Student: A tryptophan sits in a loop at this site on the target, a phosphoribosyltransferase domain-containing protein.

The target sequence is: MKHVYLTWSELEELVSRLIFKLNTPYDLILAITRGGIIPGGMIAEALKMKEVLTAAVLFPEDPGQRSMLSWPRFLQFPADELLRGRKILVVDNLWYRGRTIMAVKGRIEIAGGYPELAVLHWKKASSIFSDDEPNYYAQITEDFIHYPWQRIDDSDYRVRIEPSYS

The starting minibinder, of 77 residues, is: MLDDSELESLQQGIDFYAAVLAGGSLSAEEAEEYYRFIDDPEIAERRDRLVERMDDEQVDAAIEELEEAIREYRRRR

In silico complex, binder last:
Amino acid sequence: MKHVYLTWSELEELVSRLIFKLNTPYDLILAITRGGIIPGGMIAEALKMKEVLTAAVLFPEDPGQRSMLSWPRFLQFPADELLRGRKILVVDNLWYRGRTIMAVKGRIEIAGGYPELAVLHWKKASSIFSDDEPNYYAQITEDFIHYPWQRIDDSDYRVRIEPSYS
Amino acid sequence: MLDDSELESLQQGIDFYAAVLAGGSLSAEEAEEYYRFIDDPEIAERRDRLVERMDDEQVDAAIEELEEAIREYRRRR
Repeated sequence: MKHVYLTWSELEELVSRLIFKLNTPYDLILAITRGGIIPGGMIAEALKMKEVLTAAVLFPEDPGQRSMLSWPRFLQFPADELLRGRKILVVDNLWYRGRTIMAVKGRIEIAGGYPELAVLHWKKASSIFSDDEPNYYAQITEDFIHYPWQRIDDSDYRVRIEPSYS
Repeated sequence: MLDDSELESLQQGIDFYAAVLAGGSLSAEEAEEYYRFIDDPEIAERRDRLVERMDDEQVDAAIEELEEAIREYRRRR
């Protein structure tokens, strides 16, 4: 499996590509923690949006086939009244299995919001949702992506860090 | 291998998970029950233990049930 180490400049190019695809305007950005925080903030600044909220969702470790049965735990999620009736851009860095972003999408819809899903990378072949896809993506890839914010280490940049995906 | 009571408990979890994944087709009553269910860490932990104990046949059946439940909720739109 190929490993790709993105620079900050390359990240900026991917975010710019994503922004050009968006069906603006949006009422708010919902950034999925942690991977969506930085791209979500970059998009918010580019579009001059002030309202940025976060969602934190935890799944058990991915057990292969059993991952279809994993249940989300919402560690933090915005109140329904903040979402109701609003067009919401949901931002994450990566759609791997798709569990996290699909659970967030559904909970927004239940609250009465109108979500659209944006990711930097879509691992289309790794997704467990064959009938679902992000509304917007910068790139389709099956490579292992190392984002520049993941490589900040006080001790030594020579240590490889294996990301945890959901 | 799960017994009948454990399978029934798992089925409820599958239905609520399917409802979340299908989104805005939930009734107000379903949504309220789902929020209590999903936000309780003890229930989430119990369900994870049930999934861990399933054999391969039970896993395959549960995945098929989940996919069917998602399709059913989406037909309500």

How do they meet?

Tutor: The structures are modelled, so every effect on binding is a prediction. The binder's Tyr17, Phe37, Ile38 and Arg47 gather around that tryptophan, the target's Trp71. Each variant is built on and compared with the best design so far, called the template.

Student: What does M54L do, in the loop before binder helix 4?

Tutor: The ranking is about the same, so the template stays. Leucine keeps the backbone hydrogen bond to the target's Arg66 but loses methionine's contact with Leu69, apparently at little cost.

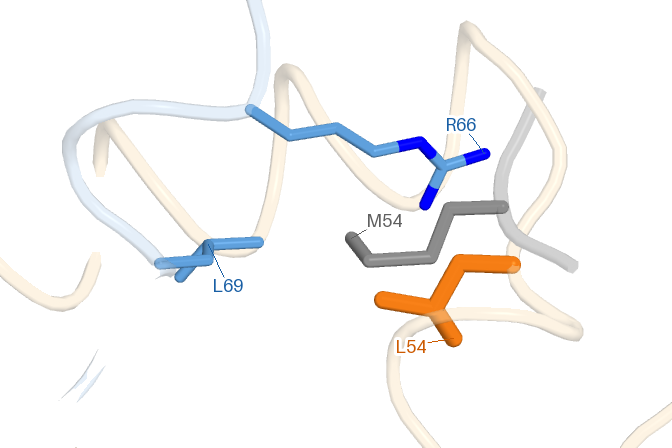
M54L beside target Arg66 and Leu69, with the old side chain gray, the new one orange and target residues blue. Here and below, any dashes link polar atoms that lie close in one sampled model; only those that persist from model to model count as bonds in the text.

Student: And R47H, in helix 3?

Tutor: It ranks better and becomes the template. Like arginine, histidine lies against the target's Trp71, but it also forms a hydrogen bond to the backbone of Leu69. A compact polar ring probably suits both jobs.

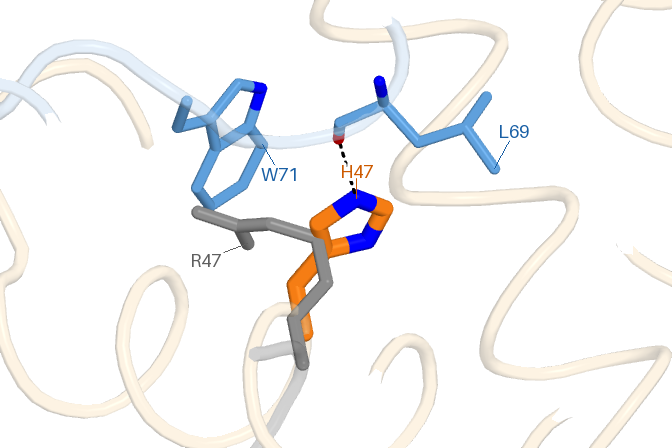
R47H with target Leu69 and Trp71.

Student: How about F16A, L21Y, A44G and L66V together?

Tutor: The modelled interface improves greatly, and all four carry forward. In binder helix 1, Leu21 touches the target's Met102 and Phe129, while the broader tyrosine also reaches Arg99 and Ala103. Binder Ala16 still meets target Trp71, Gly44 only grazes it, and Val66 remains marginal. Tyrosine is a plausible contributor, but this variant cannot separate the mutations.

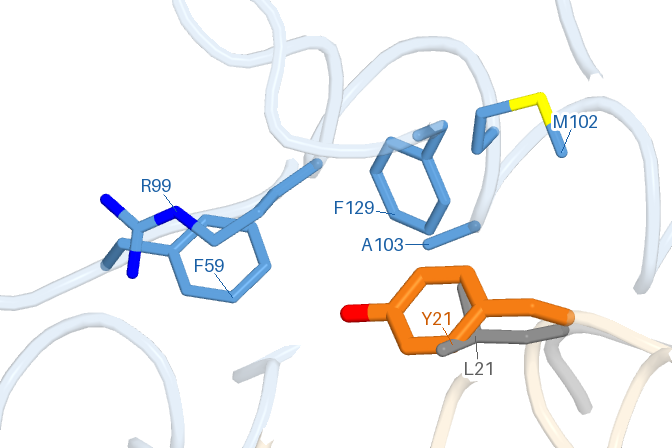
L21Y among target Arg99, Met102, Ala103 and Phe129.

Student: What happens with I43P?

Tutor: The calculation disfavors it, so isoleucine stays. Binder Ile43 rests against the target's Trp71, whereas proline makes no lasting contact. The salt bridge from binder Asp39 to target Arg107 also disappears, perhaps because proline constrains the backbone of helix 3 and shifts the preceding loop.

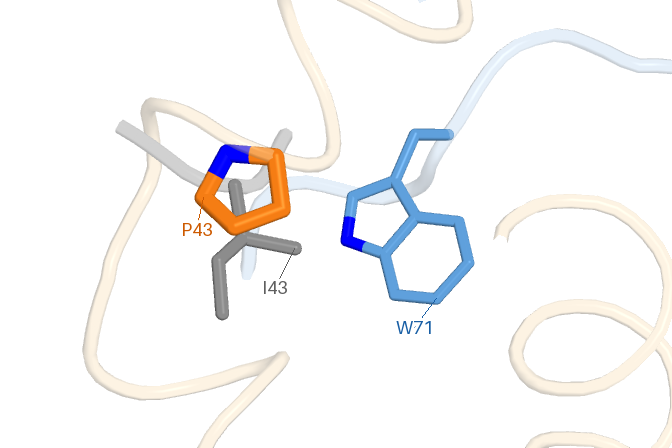
I43P beside target Trp71.

Student: What of E8A, E52A and E72R?

Tutor: Predicted binding is stronger, and this is the new template. Direct contacts don't explain it: binder positions 8 and 72 have no stable target partner, and 52 only brushes the target's Arg66, before and after. Replacing three glutamates makes the binder less negative, which may matter.

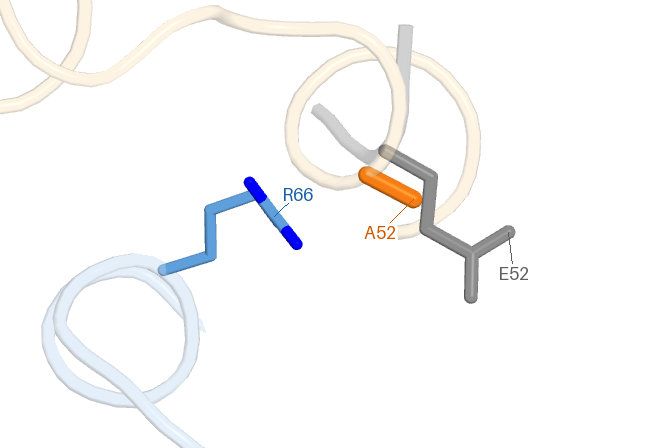
E52A near target Arg66.

Student: Suppose the mutations are G23A, V66L and R74A.

Tutor: That ranks far worse and is dropped. The binder's Ala23 gains packing against the target's Gly106 and Ile110, as does binder Leu66 against target Leu69. However, removing Arg74 from helix 4 breaks a salt bridge with target Asp132. That loss, or a binder loop that needs glycine's flexibility, could outweigh the added packing.

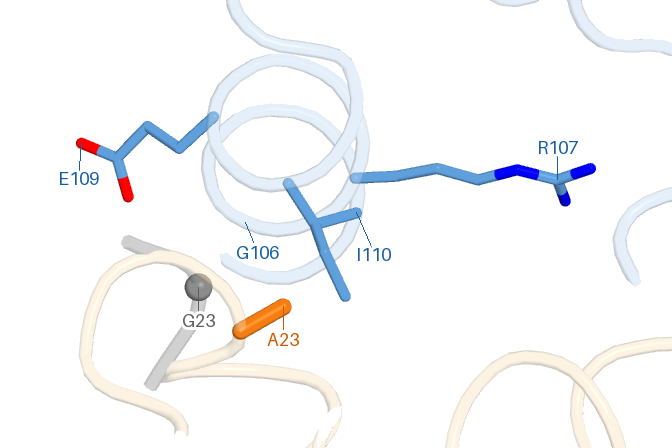
G23A with target Gly106, Glu109 and Ile110.

Student: And G23V with Y35M and V66N?

Tutor: The modelled interface deteriorates sharply, so the template holds. In helix 2, methionine touches the target's Arg107 and Ile110 but loses tyrosine's hydrogen bond to Asp80. Binder Asn66 hardly reaches the target, while Val23 presses against target Gly106, Glu109 and Ile110. Both replacements of binder Gly23 add contact in poorer variants, suggesting that glycine belongs there, though neither is tested alone.

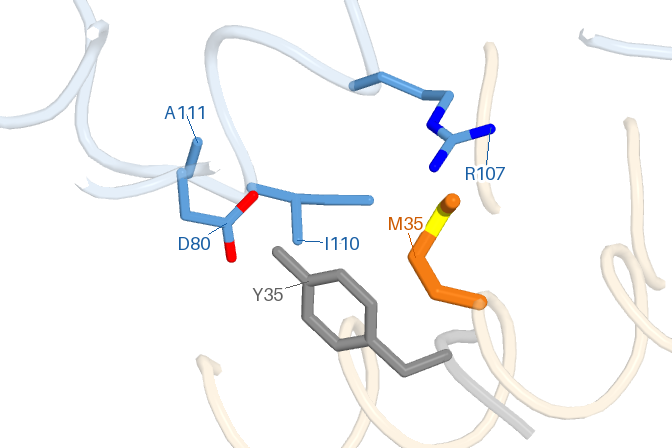
Y35M with target Asp80, Arg107 and Ile110.

Student: How do G44I, V59D and E67W fare?

Tutor: They are strongly disfavored, and none is kept. In helix 4, tryptophan exchanges glutamate's hydrogen bonds to the target's Ser130 for packing against Met68, Ile128 and Phe129. Binder Asp59 gives up valine's close contact with target Gln65 and Arg66, and binder Ile44 adds bulk against target Trp71 and Arg73. Any of these could be responsible.

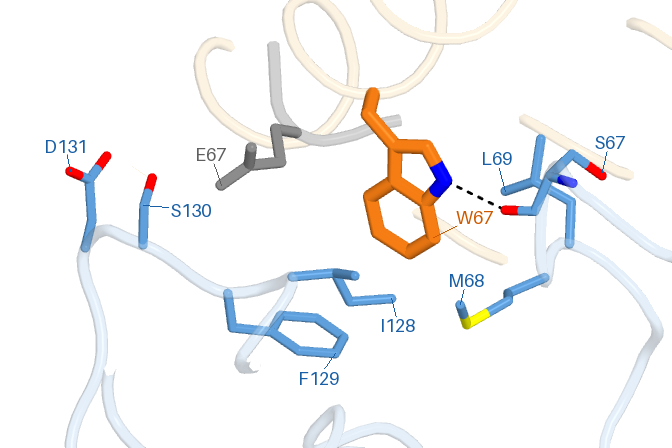
E67W among target Met68, Ile128, Phe129 and Ser130.

Student: What about Y21V, D39E, V51W and V59Y?

Tutor: Predicted binding is much weaker, leaving the template unchanged. Of tyrosine's target partners, the small Val21 retains only Met102. Binder Glu39 preserves the salt bridge to target Arg107, and the new rings at 51 and 59 both meet target Leu69. Lost coverage at 21 and crowding by those rings are both possible causes.

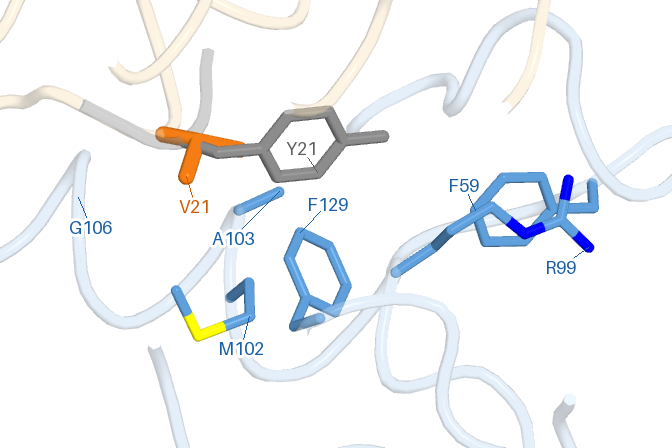
Y21V with target Arg99, Met102, Ala103 and Phe129.

Student: Where do G24I, D39E, H47A and R71N lead?

Tutor: To a far worse ranking, so they are discarded. Binder Glu39 still pairs with target Arg107, but other polar links vanish: binder Gly24's backbone hydrogen bond to target Glu109, binder His47's bond to target Leu69, and binder Arg71's salt bridge with target Asp131. Alanine at 47 still touches the tryptophan, so the missing polar links are the likelier cost.

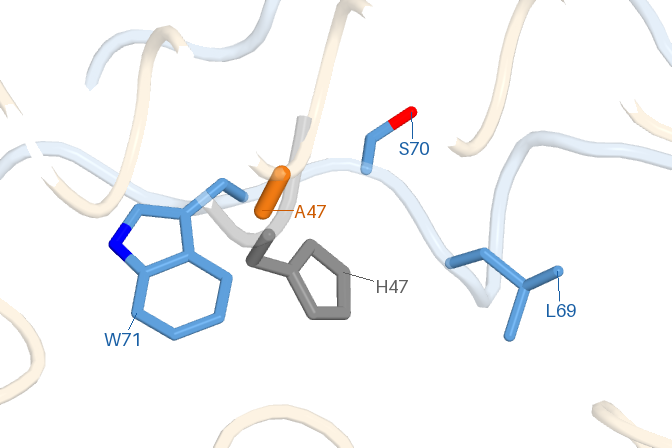
H47A beside target Leu69, Ser70 and Trp71.

Student: What does G44L do alone?

Tutor: It is heavily disfavored, and glycine stays. Glycine scarcely meets the target's Trp71, while leucine lies against both Trp71 and Arg73. Meanwhile, binder Ile43 and Asp48 lose their packing against target Trp71 and Ser70, respectively. Bulk here probably keeps helix 3 from settling against the target loop, which also fits the variant containing G44I.

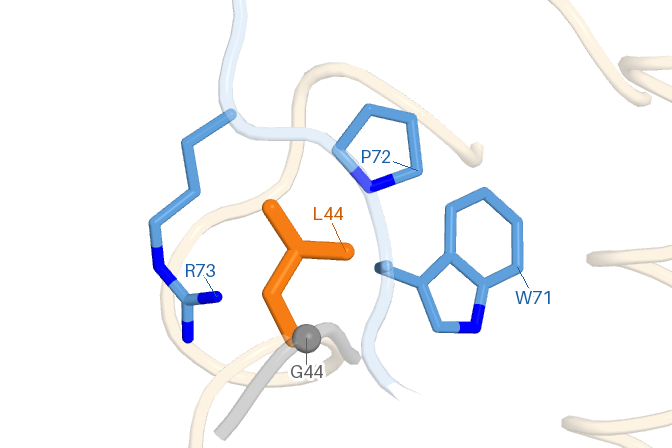
G44L with target Trp71, Pro72 and Arg73.

Student: And Y21L, restoring the starting residue?

Tutor: Predicted binding is far weaker, so tyrosine is retained. Leucine keeps the target's Met102 and Phe129 but lets go of Arg99 and Ala103. Binder Tyr17 also loses its hydrogen bonds to the backbone of target Met68 and Ser70. This isolates the value of Tyr21 in the template, where its ring seems both to cover the patch and to help position Tyr17.

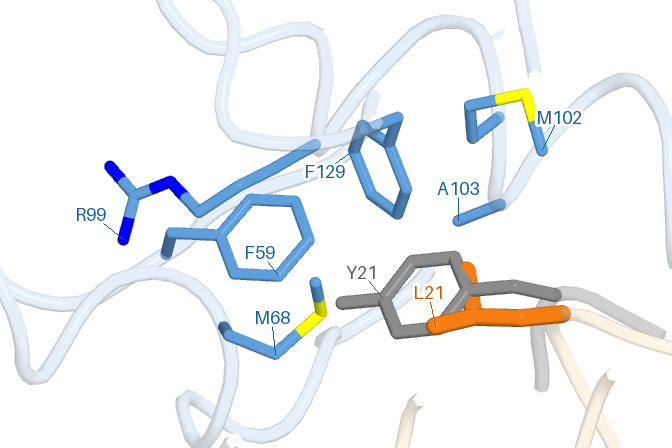
Y21L among target Arg99, Met102, Ala103 and Phe129.

Student: What comes of F37W, D39E, R71L and R74G?

Tutor: The modelled interface deteriorates, and the variant is set aside. Binder Trp37 maintains contact with target Trp71, but replacing the helix 4 arginines removes the salt bridges to target Asp131 and Asp132. Binder Glu39 also loses target Arg107, although it holds that partner in other variants. Lost charge pairing is a reasonable explanation.

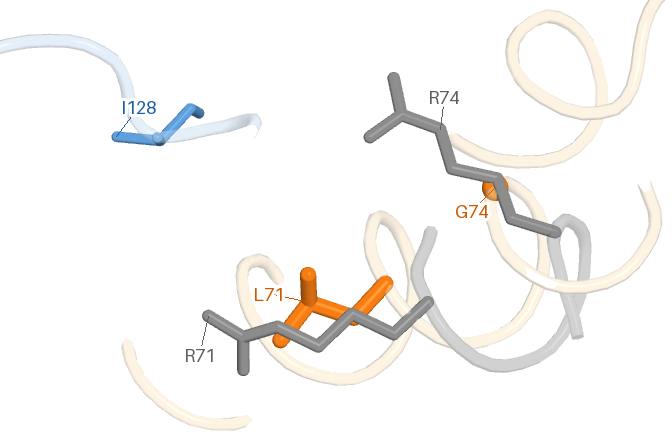
R74G and R71L near target Ile128, with the old binder laid onto the new pose.

Student: How does D55S compare?

Tutor: The ranking is essentially unchanged, and so the template remains. Neither aspartate nor serine makes a persistent target contact from this binder loop, which probably explains the indifference.

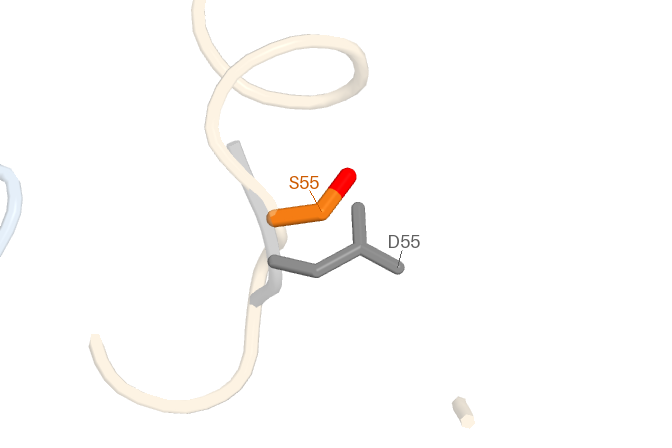
D55S, with no target residue close enough to be drawn.

Student: And F37Y, in helix 2?

Tutor: Predicted binding is about level, and phenylalanine stays. Either ring rests against the target's Trp71, and the added hydroxyl finds no new target partner.

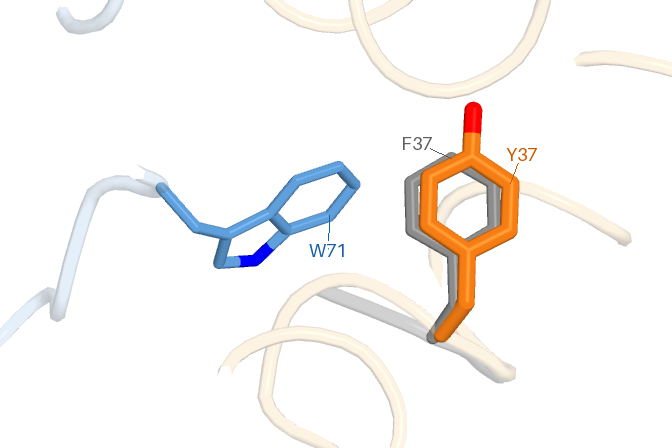
F37Y beside target Trp71.

Student: What is the effect of D48G, A52H and R74E?

Tutor: The calculation strongly disfavors them, and the template stands. Glycine at binder position 48 loses aspartate's contact with target Ser70 and its hydrogen bond to the backbone of target Trp71. Binder His52, like alanine, only skims target Arg66. At binder position 74, glutamate replaces arginine's salt bridge to target Asp132 with a negative charge beside both Asp131 and Asp132. Repulsion there and the lost contacts at 48 may both contribute.

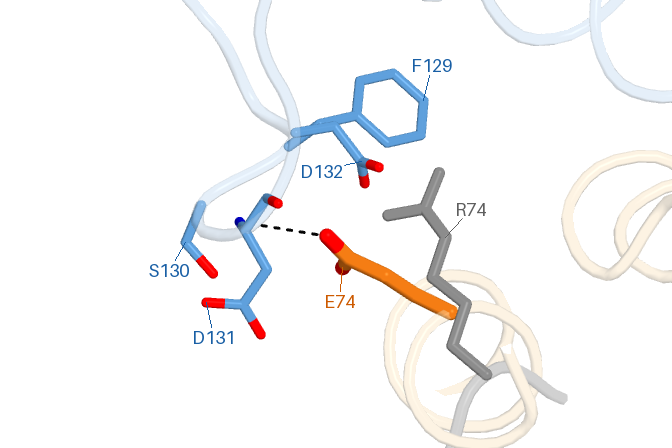
R74E near target Asp131 and Asp132, with the old binder laid onto the new pose.

Student: Which design is best overall?

Tutor: The template carrying E8A, F16A, L21Y, A44G, R47H, E52A, L66V and E72R. It ranks far better than the start, and its interface is predicted with confidence.

Its sequence is: MLDDSELASLQQGIDAYAAVYAGGSLSAEEAEEYYRFIDDPEIGERHDRLVARMDDEQVDAAIEEVEEAIRRYRRRR

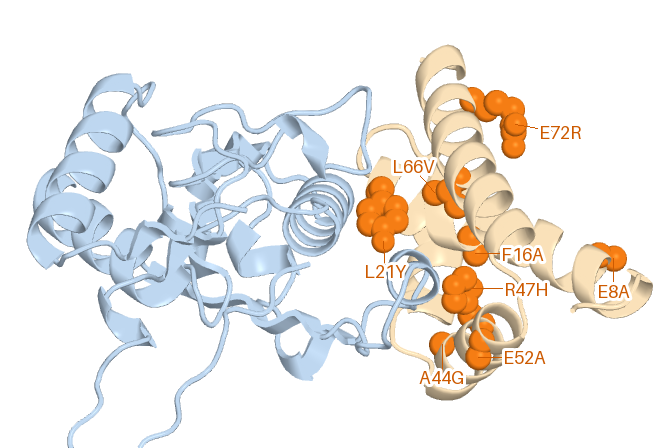
The final complex, with the target pale blue, the binder pale orange and side chains that differ from the start as orange spheres.

Student: What does this target want from a binder?

Tutor: The predictions favor tyrosine at binder position 21, spanning the target's Arg99, Met102, Ala103 and Phe129. Around target Trp71, they favor histidine at 47 to combine packing with a hydrogen bond to the target backbone, isoleucine over proline at 43, and tiny glycine at 44. Either phenylalanine or tyrosine serves at 37. Single mutations support all of these.

Contacts and combined mutations suggest the rest, less firmly. They favor keeping binder Tyr17 and Asp48 bonded to the target's backbone, glycines at 23 and 24, and hydrogen-bonding side chains at 35 and 67 for target Asp80 and Ser130. They also favor an acid at 39 facing target Arg107, and arginines at 71 and 74 facing target Asp131 and Asp132. They argue against bulk at 44, a smaller aliphatic residue at 21, a negative charge at 74, and trading hydrogen bonds or salt bridges for extra nonpolar contact.